Side-chain replacements in a minibinder against a gammaproteobacterial porin family protein

The binder covers a largely hydrophobic face formed by the strands and adjoining loops of its target, a porin family protein from Gammaproteobacteria. It is a helical minibinder of 68 residues that lays its second and third helices across this face. All structures and binding effects described here are predictions from a model, not experimental observations.

Target sequence: MHKILIPFLLISSTSVLANTVHISPEMKIGPYVGSGISGAGLQLGLTDTFGLDAVYLSYSHTSAQFLYLDNDRLKTYRIGAQKQLVNKPKMSLQLEAGWVEYEGKQSGLWSNDIRYSEATGASISAHWVISVTDNIAFRAGTDLNYIDRDKTFLPYDLTAMISTGVIFSF

Starting binder sequence: GPEAALQLVKDNPDNLVPSAFAGPLYLAADVVFKVNKRSPDETDEDVLKDVFKYFKVGLEITKYLDEQ

Predicted complex (target, then binder):
């Protein structure tokens, strides 16, 4: 019975698209503070789900290169949720948890050898969200990654990045 | 420090929206600095304890704003 299903799907799709999509591009700075933009990311999910303001998946990619000798890449894969904490101004908190993948490439100044390293670890994030309209908000926060440094070219197990972004809800 | 972020919010009562964003961004910068520029004798546990203190200050800012 195509006639009944087609109108129902159109109504459902319209209803799902209205105030149901959470999409948030982001910019990351760090662990290479002072280098400007060091990475980018995206949140994609649903608003008003499970009694939360949003539930979403988060991906980010951070990379740095030093004189074409060293290259460190961090890719994060997190799940997250957003919940309103303050009504005026309207403020929410995002909390995320997941994992991080590290890829390192190191070339020595005195050696022709190139060294590669790969490792995984844990990743968490917290962002504060300030709503400007019903459809637009700003967020700022910190990512924190833990990777066994013995498996990386990094100086510490912990790395942190400043994360800021814009949230679109529609 | 984290006390400065809370004080920034308190010192700008007529500009709560900008202050509500600037405080958490200031805290985010403090966390990144603490993690990346630790003292040589600080362990990962010491750094994590300070990160949790910074998160607690963020919650204090949220509580302060909710009371206004």
């Amino acid at each position: 019975m195509h006639k009944i299903l087609i109108p129902f799907l159109l109504i459902s799709s319209t209803s799902v698209l209205a105030n149901t999509v959470h999409i948030s591009p982001e910019m990351k700075i760090g662990p290479y503070v002072g280098s400007g933009i060091s990475g980018a990311g995206l949140q994609l999910g649903l608003t008003d789900t499970f009694g939360l303001d949003a539930v979403y998946l988060s991906y980010s990619h951070t990379s740095a290169q030093f004189l074409y000798l060293d290259n460190d890449r961090l890719k994060t894969y997190r799940i997250g949720a957003q919940k309103q904490l303050v009504n005026k101004p309207k403020m929410s908190l995002q909390l995320e948890a997941g994992w991080v993948e590290y890829e390192g490439k190191q070339s020595g100044l005195w050696s022709n050898d190139i060294r590669y390293s790969e490792a995984t670890g844990a990743s968490i994030s917290a962002h504060w969200v300030i709503s400007v309209t019903d459809n637009i908000a700003f967020r700022a926060g910190t990512d924190l990654n833990y990777i066994d440094r013995d498996k990386t070219f990094l100086p510490y197990d912990l790395t942190a990045m400043i994360s800021t972004g814009v949230i679109f809800s529609f | 420090g984290p006390e400065a972020a809370l004080q920034l919010v308190k010192d700008n009562p007529d500009n709560l929206v900008p202050s509500a964003f600037a405080g958490p961004l200031y805290l985010a910068a403090d966390v990144v600095f603490k993690v990346n520029k630790r003292s040589p004798d600080e362990t990962d546990e010491d750094v994590l304890k300070d990160v949790f203190k910074y998160f607690k200050v963020g919650l204090e800012i949220t509580k302060y704003l909710d009371e206004q």

Target residues are labelled as such, and all others belong to the binder. Each variant is built on, and compared with, the best design so far.

F33K+K53E ranks better than the starting design. In helix 2, F33 has no stable partner, whereas K33 reaches target V33, and nearby K37 gains contact with target Y32. Position 53 in helix 3 stays off the interface. The new loop contacts may explain the gain, although neither replacement is tested alone. Both are carried forward.

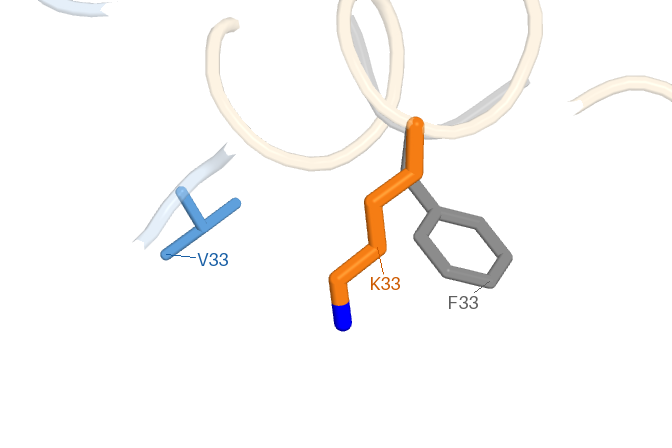
F33K beside target V33, with the old side chain in gray, the new one in orange and the target residue in blue. In every panel, a dashed line is a polar contact in that particular model; some don't hold up in repeat predictions, and the text doesn't count them.

A20I+R38I ranks far worse. Beforehand, A20 in helix 2 grazes target M91 and I130, while loop residue R38 lies against target Y156, near the like charge of target R149. The variant cannot be placed reliably, so crowding at position 20 and loss of the arginine's packing are only possible causes.

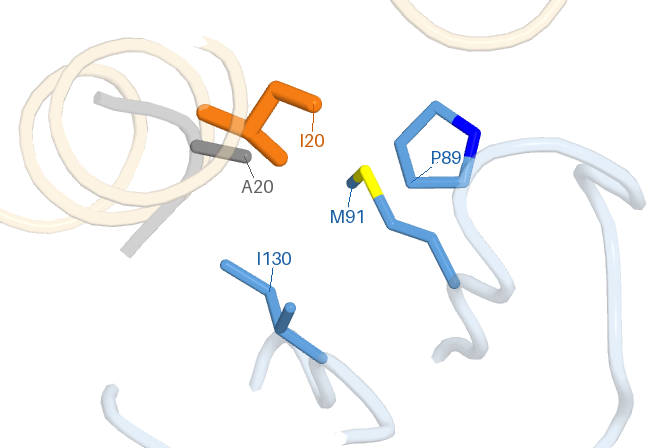
A20I with target P89, M91 and I130.

For A4E+G58S, the predicted effect is strongly negative, and no dependable complex emerges. A4 in helix 1 makes no lasting target contact, but G58 in helix 3 just reaches target W128. A side chain here may disturb how the helix sits against that ring, though the glutamate could also contribute.

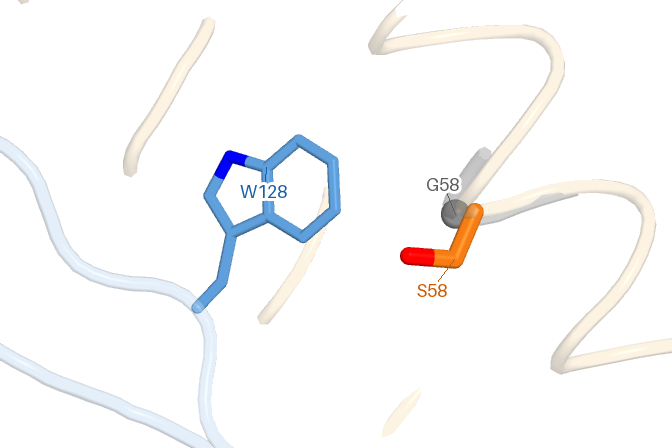
G58S with target W128.

L48G is predicted to diminish binding sharply. L48 in helix 3 rests on target L158, and with glycine the binding arrangement becomes uncertain. This single replacement probably costs both hydrophobic packing and helix stability.

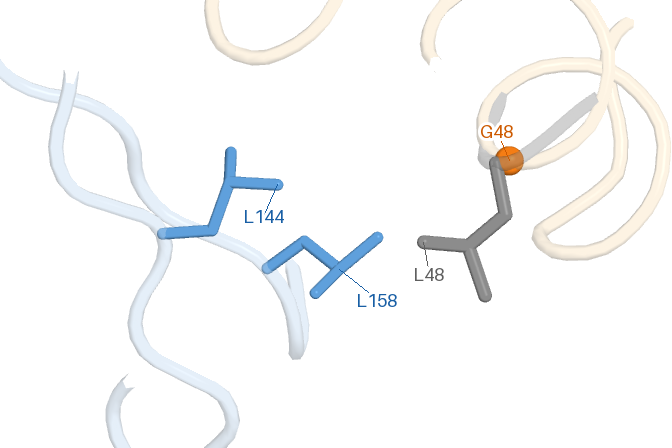
L48G with target L144 and L158.

A28G+D66H ranks much lower. A28 in helix 2 fits against target G141 and I162, and D66 in helix 3 meets target V86, but the variant has no well-defined placement. Removing a snugly fitting methyl group may loosen the interface, although the histidine's share is unknown.

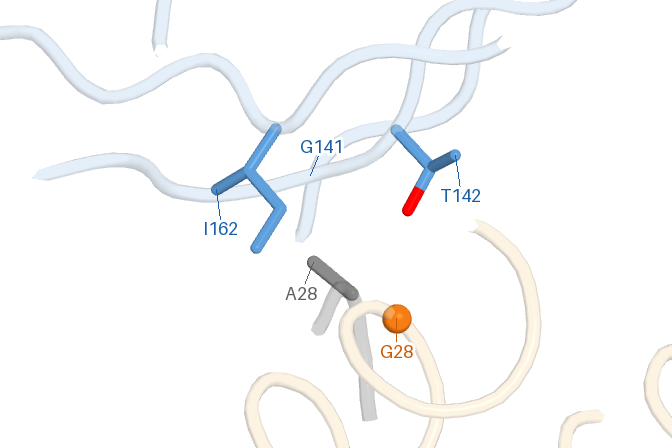
A28G with target G141, T142 and I162.

R38I+L59Y has a large negative predicted effect. It alters both the loop contact with target Y156 and the helix 3 contact of L59 with target W128, leaving no trustworthy pose. Isoleucine may lack arginine's reach, or tyrosine may be too bulky beside the tryptophan.

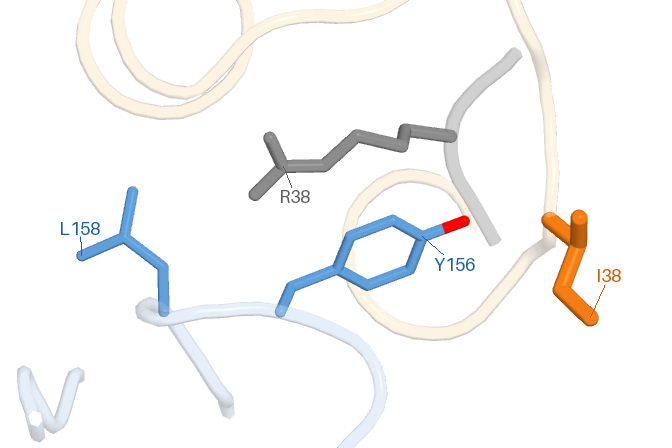
R38I with target Y156 and L158, the variant superimposed on the earlier design's pose.

E45K ranks worse. Neither side chain at this helix 3 position engages the target steadily. Elsewhere, D44 loses a salt bridge to target R149, R38 is no longer near that arginine, L59 leaves target W128, and T62 gains target L85. The charge reversal may act indirectly by shifting the helix.

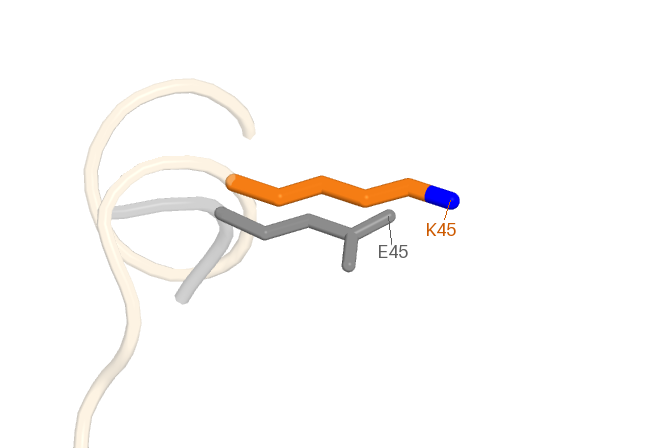
E45K, with no target residue near enough to draw.

T43S+Y54D ranks far higher. Position 43 in the loop and position 54 in helix 3 lack stable target contacts both before and after. The like-charge pairing of R38 with target R149 disappears, but so does the salt bridge from D44, so the contacts do not readily explain the gain. Both replacements are kept.

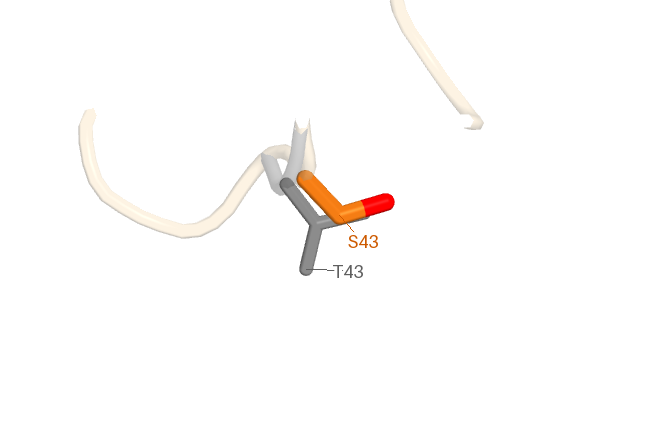
T43S, with no target residue close enough to show.

With K37F+G58S, the design ranks far worse. In the loop, F37 retains the lysine's contact with target Y32 and adds target V33, while S58 lies against target W128 and hydrogen bonds to it. However, N36 loses target Y32 and F55 loses target W128. The new contacts may displace more useful ones, and either replacement could be responsible.

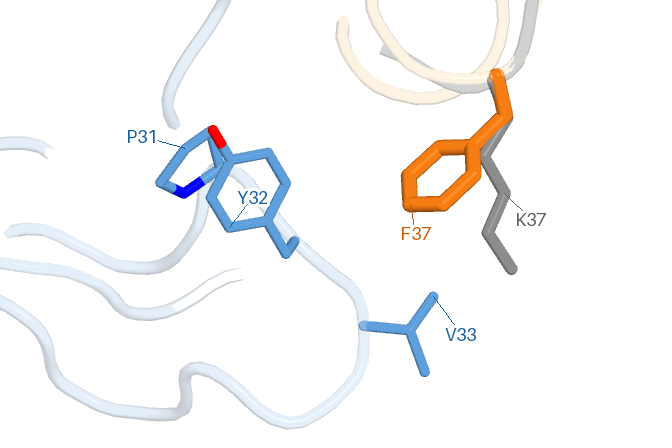
K37F with target P31, Y32 and V33.

G58W+D66F is predicted to diminish binding greatly. Large rings replace the glycine beside target W128 and the aspartate on target V86, and no reliable complex results. Together with the serine variants, this suggests little room at position 58, though each case includes a second replacement.

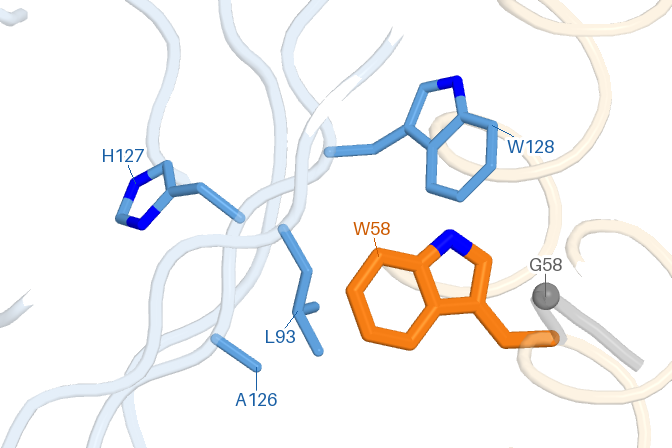
G58W with target L93, A126, H127 and W128.

P24F is predicted to boost binding greatly. Proline at this helix 2 position contacts target W128, whereas phenylalanine spans target M91 and W128. V17 also gains target I130, while T62 gives up target V86 and W128. The aromatic ring probably covers this hydrophobic patch more fully, and removing proline may steady the helix. F24 joins the best design so far.

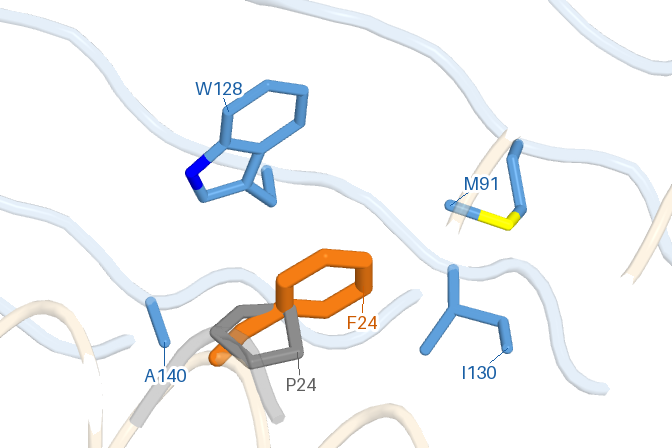
P24F with target M91, W128, I130 and A140.

F24Y+D66N ranks about the same and is not retained. Y24 keeps target M91 and W128 and adds target I130, and N66 still meets target V86. The ring appears to be what matters at position 24, and the charge at position 66 seems dispensable.

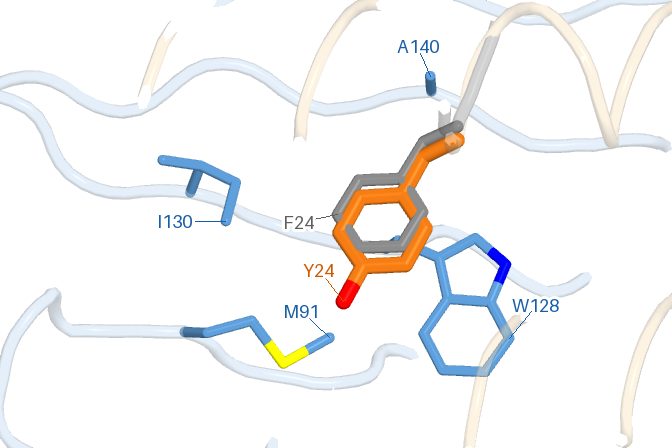
F24Y with target M91, W128, I130 and A140.

The predicted effect of L48I is neutral, so leucine stays. Isoleucine preserves the contact with target L158. Set against the glycine result, this suggests a need for hydrophobic bulk with some freedom in its shape.

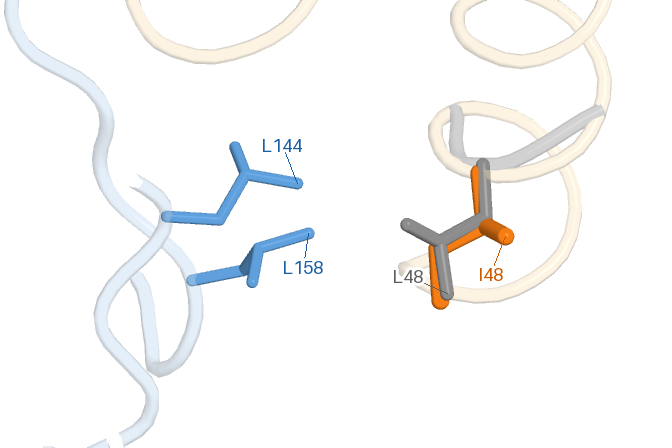
L48I with target L144 and L158.

V32K leaves the ranking essentially unchanged and is not carried forward. In helix 2, lysine keeps valine's contacts with target A160 and I162 and trades target M161 for target P31, its hydrocarbon stem plausibly standing in for valine. N36 and K37 lose target Y32, and T62 moves from target L85 to target W128.

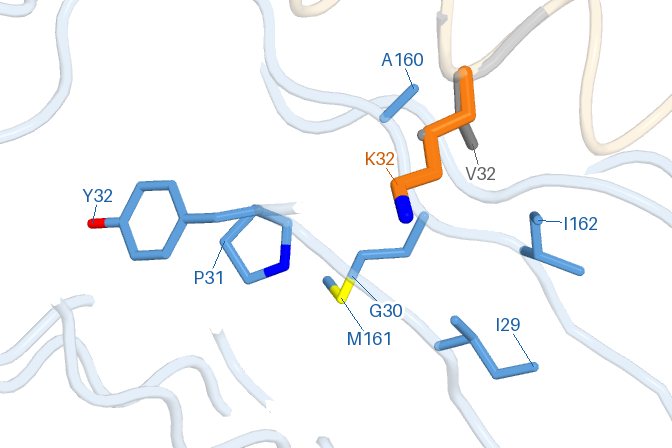
V32K with target P31, Y32, A160, M161 and I162.

A28W+L48Y ranks far lower. W28 keeps target G141, adds target A126, W128, A140 and T142, and hydrogen bonds to the backbone of target A140. Y48 remains on target L158, and F24 gains target I130. Yet position 28 loses target I162, and V31 loses target T142. Tryptophan may disrupt the close seating of helix 2, although a cost from the tyrosine cannot be excluded.

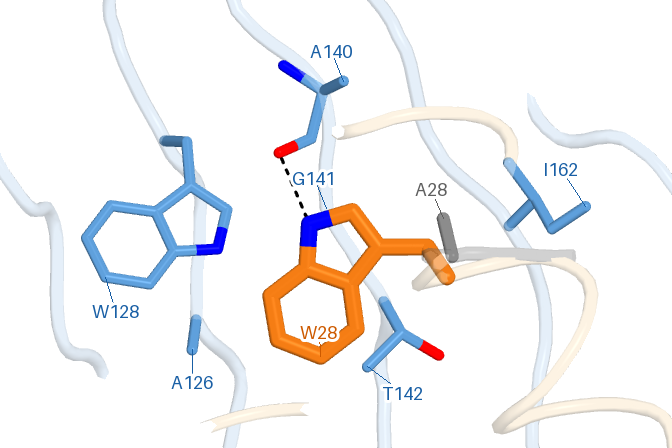
A28W with target A126, W128, A140, G141, T142 and I162.

A29S+D66E makes no appreciable difference to the ranking and is not kept. Like alanine, S29 in helix 2 only brushes target V33 and I162, and E66 stays on target V86. T62 again exchanges target L85 for target W128. These conservative replacements seem to preserve the fit.

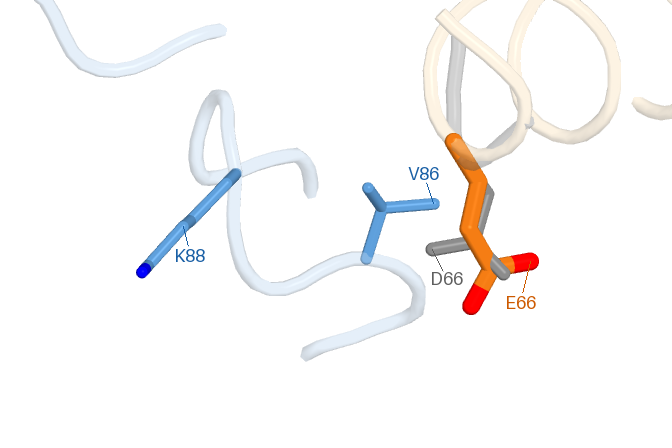
D66E with target V86 and K88.

F21W+L65H ranks lower. F21 in helix 2 covers target I130, F138, R139 and A140, but W21 retains only target F138 while forming a hydrogen bond to target T164. In helix 3, H65 keeps leucine's contact with target M91 and adds target P89. L25 gains target T164, and T62 shifts from target L85 to target V86 and W128. Lost packing at position 21 is a plausible cause, though the more polar histidine may contribute.

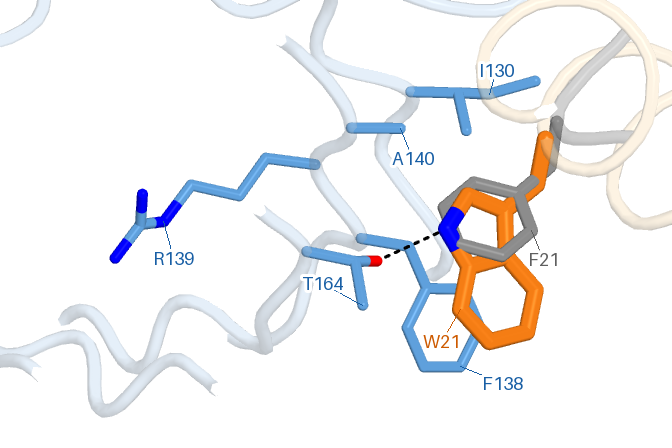
F21W with target I130, F138, R139, A140 and T164.

The best design overall carries P24F+F33K+T43S+K53E+Y54D. It ranks far better than the start, and its interface is predicted with confidence.

Final binder sequence: GPEAALQLVKDNPDNLVPSAFAGFLYLAADVVKKVNKRSPDESDEDVLKDVFEDFKVGLEITKYLDEQ

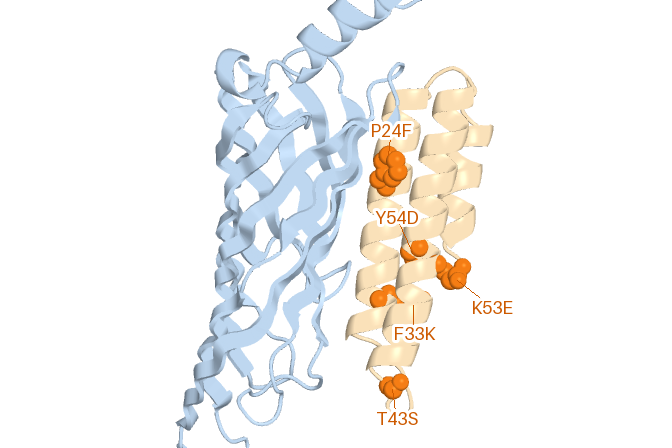
The final complex, with the target in pale blue, the binder in pale orange and side chains that differ from the start as orange spheres.

Against this target, the predictions favor hydrophobic helix faces seated close to the strands. The clearest single gain is an aromatic ring at position 24, phenylalanine or apparently tyrosine, against target M91 and W128. Position 48 calls for leucine or isoleucine on target L158. Helix 2 also carries the interface through F21 on target I130 and F138 and through L25, V31, V32 and V35, with lysine tolerated at position 32. F55 and L59 flank target W128, and R38 rests on target Y156. Position 66 accepts aspartate, asparagine or glutamate, and the polar pairs K33 with E53 and S43 with D54 are favored despite little direct contact.

The predictions argue against glycine at position 48 and lysine at position 45. On the weaker evidence of paired replacements, they also favor keeping F21, R38 and the small residues A28 and G58. Added bulk or a new hydrogen bond is best avoided where it displaces the close packing at the center of the interface.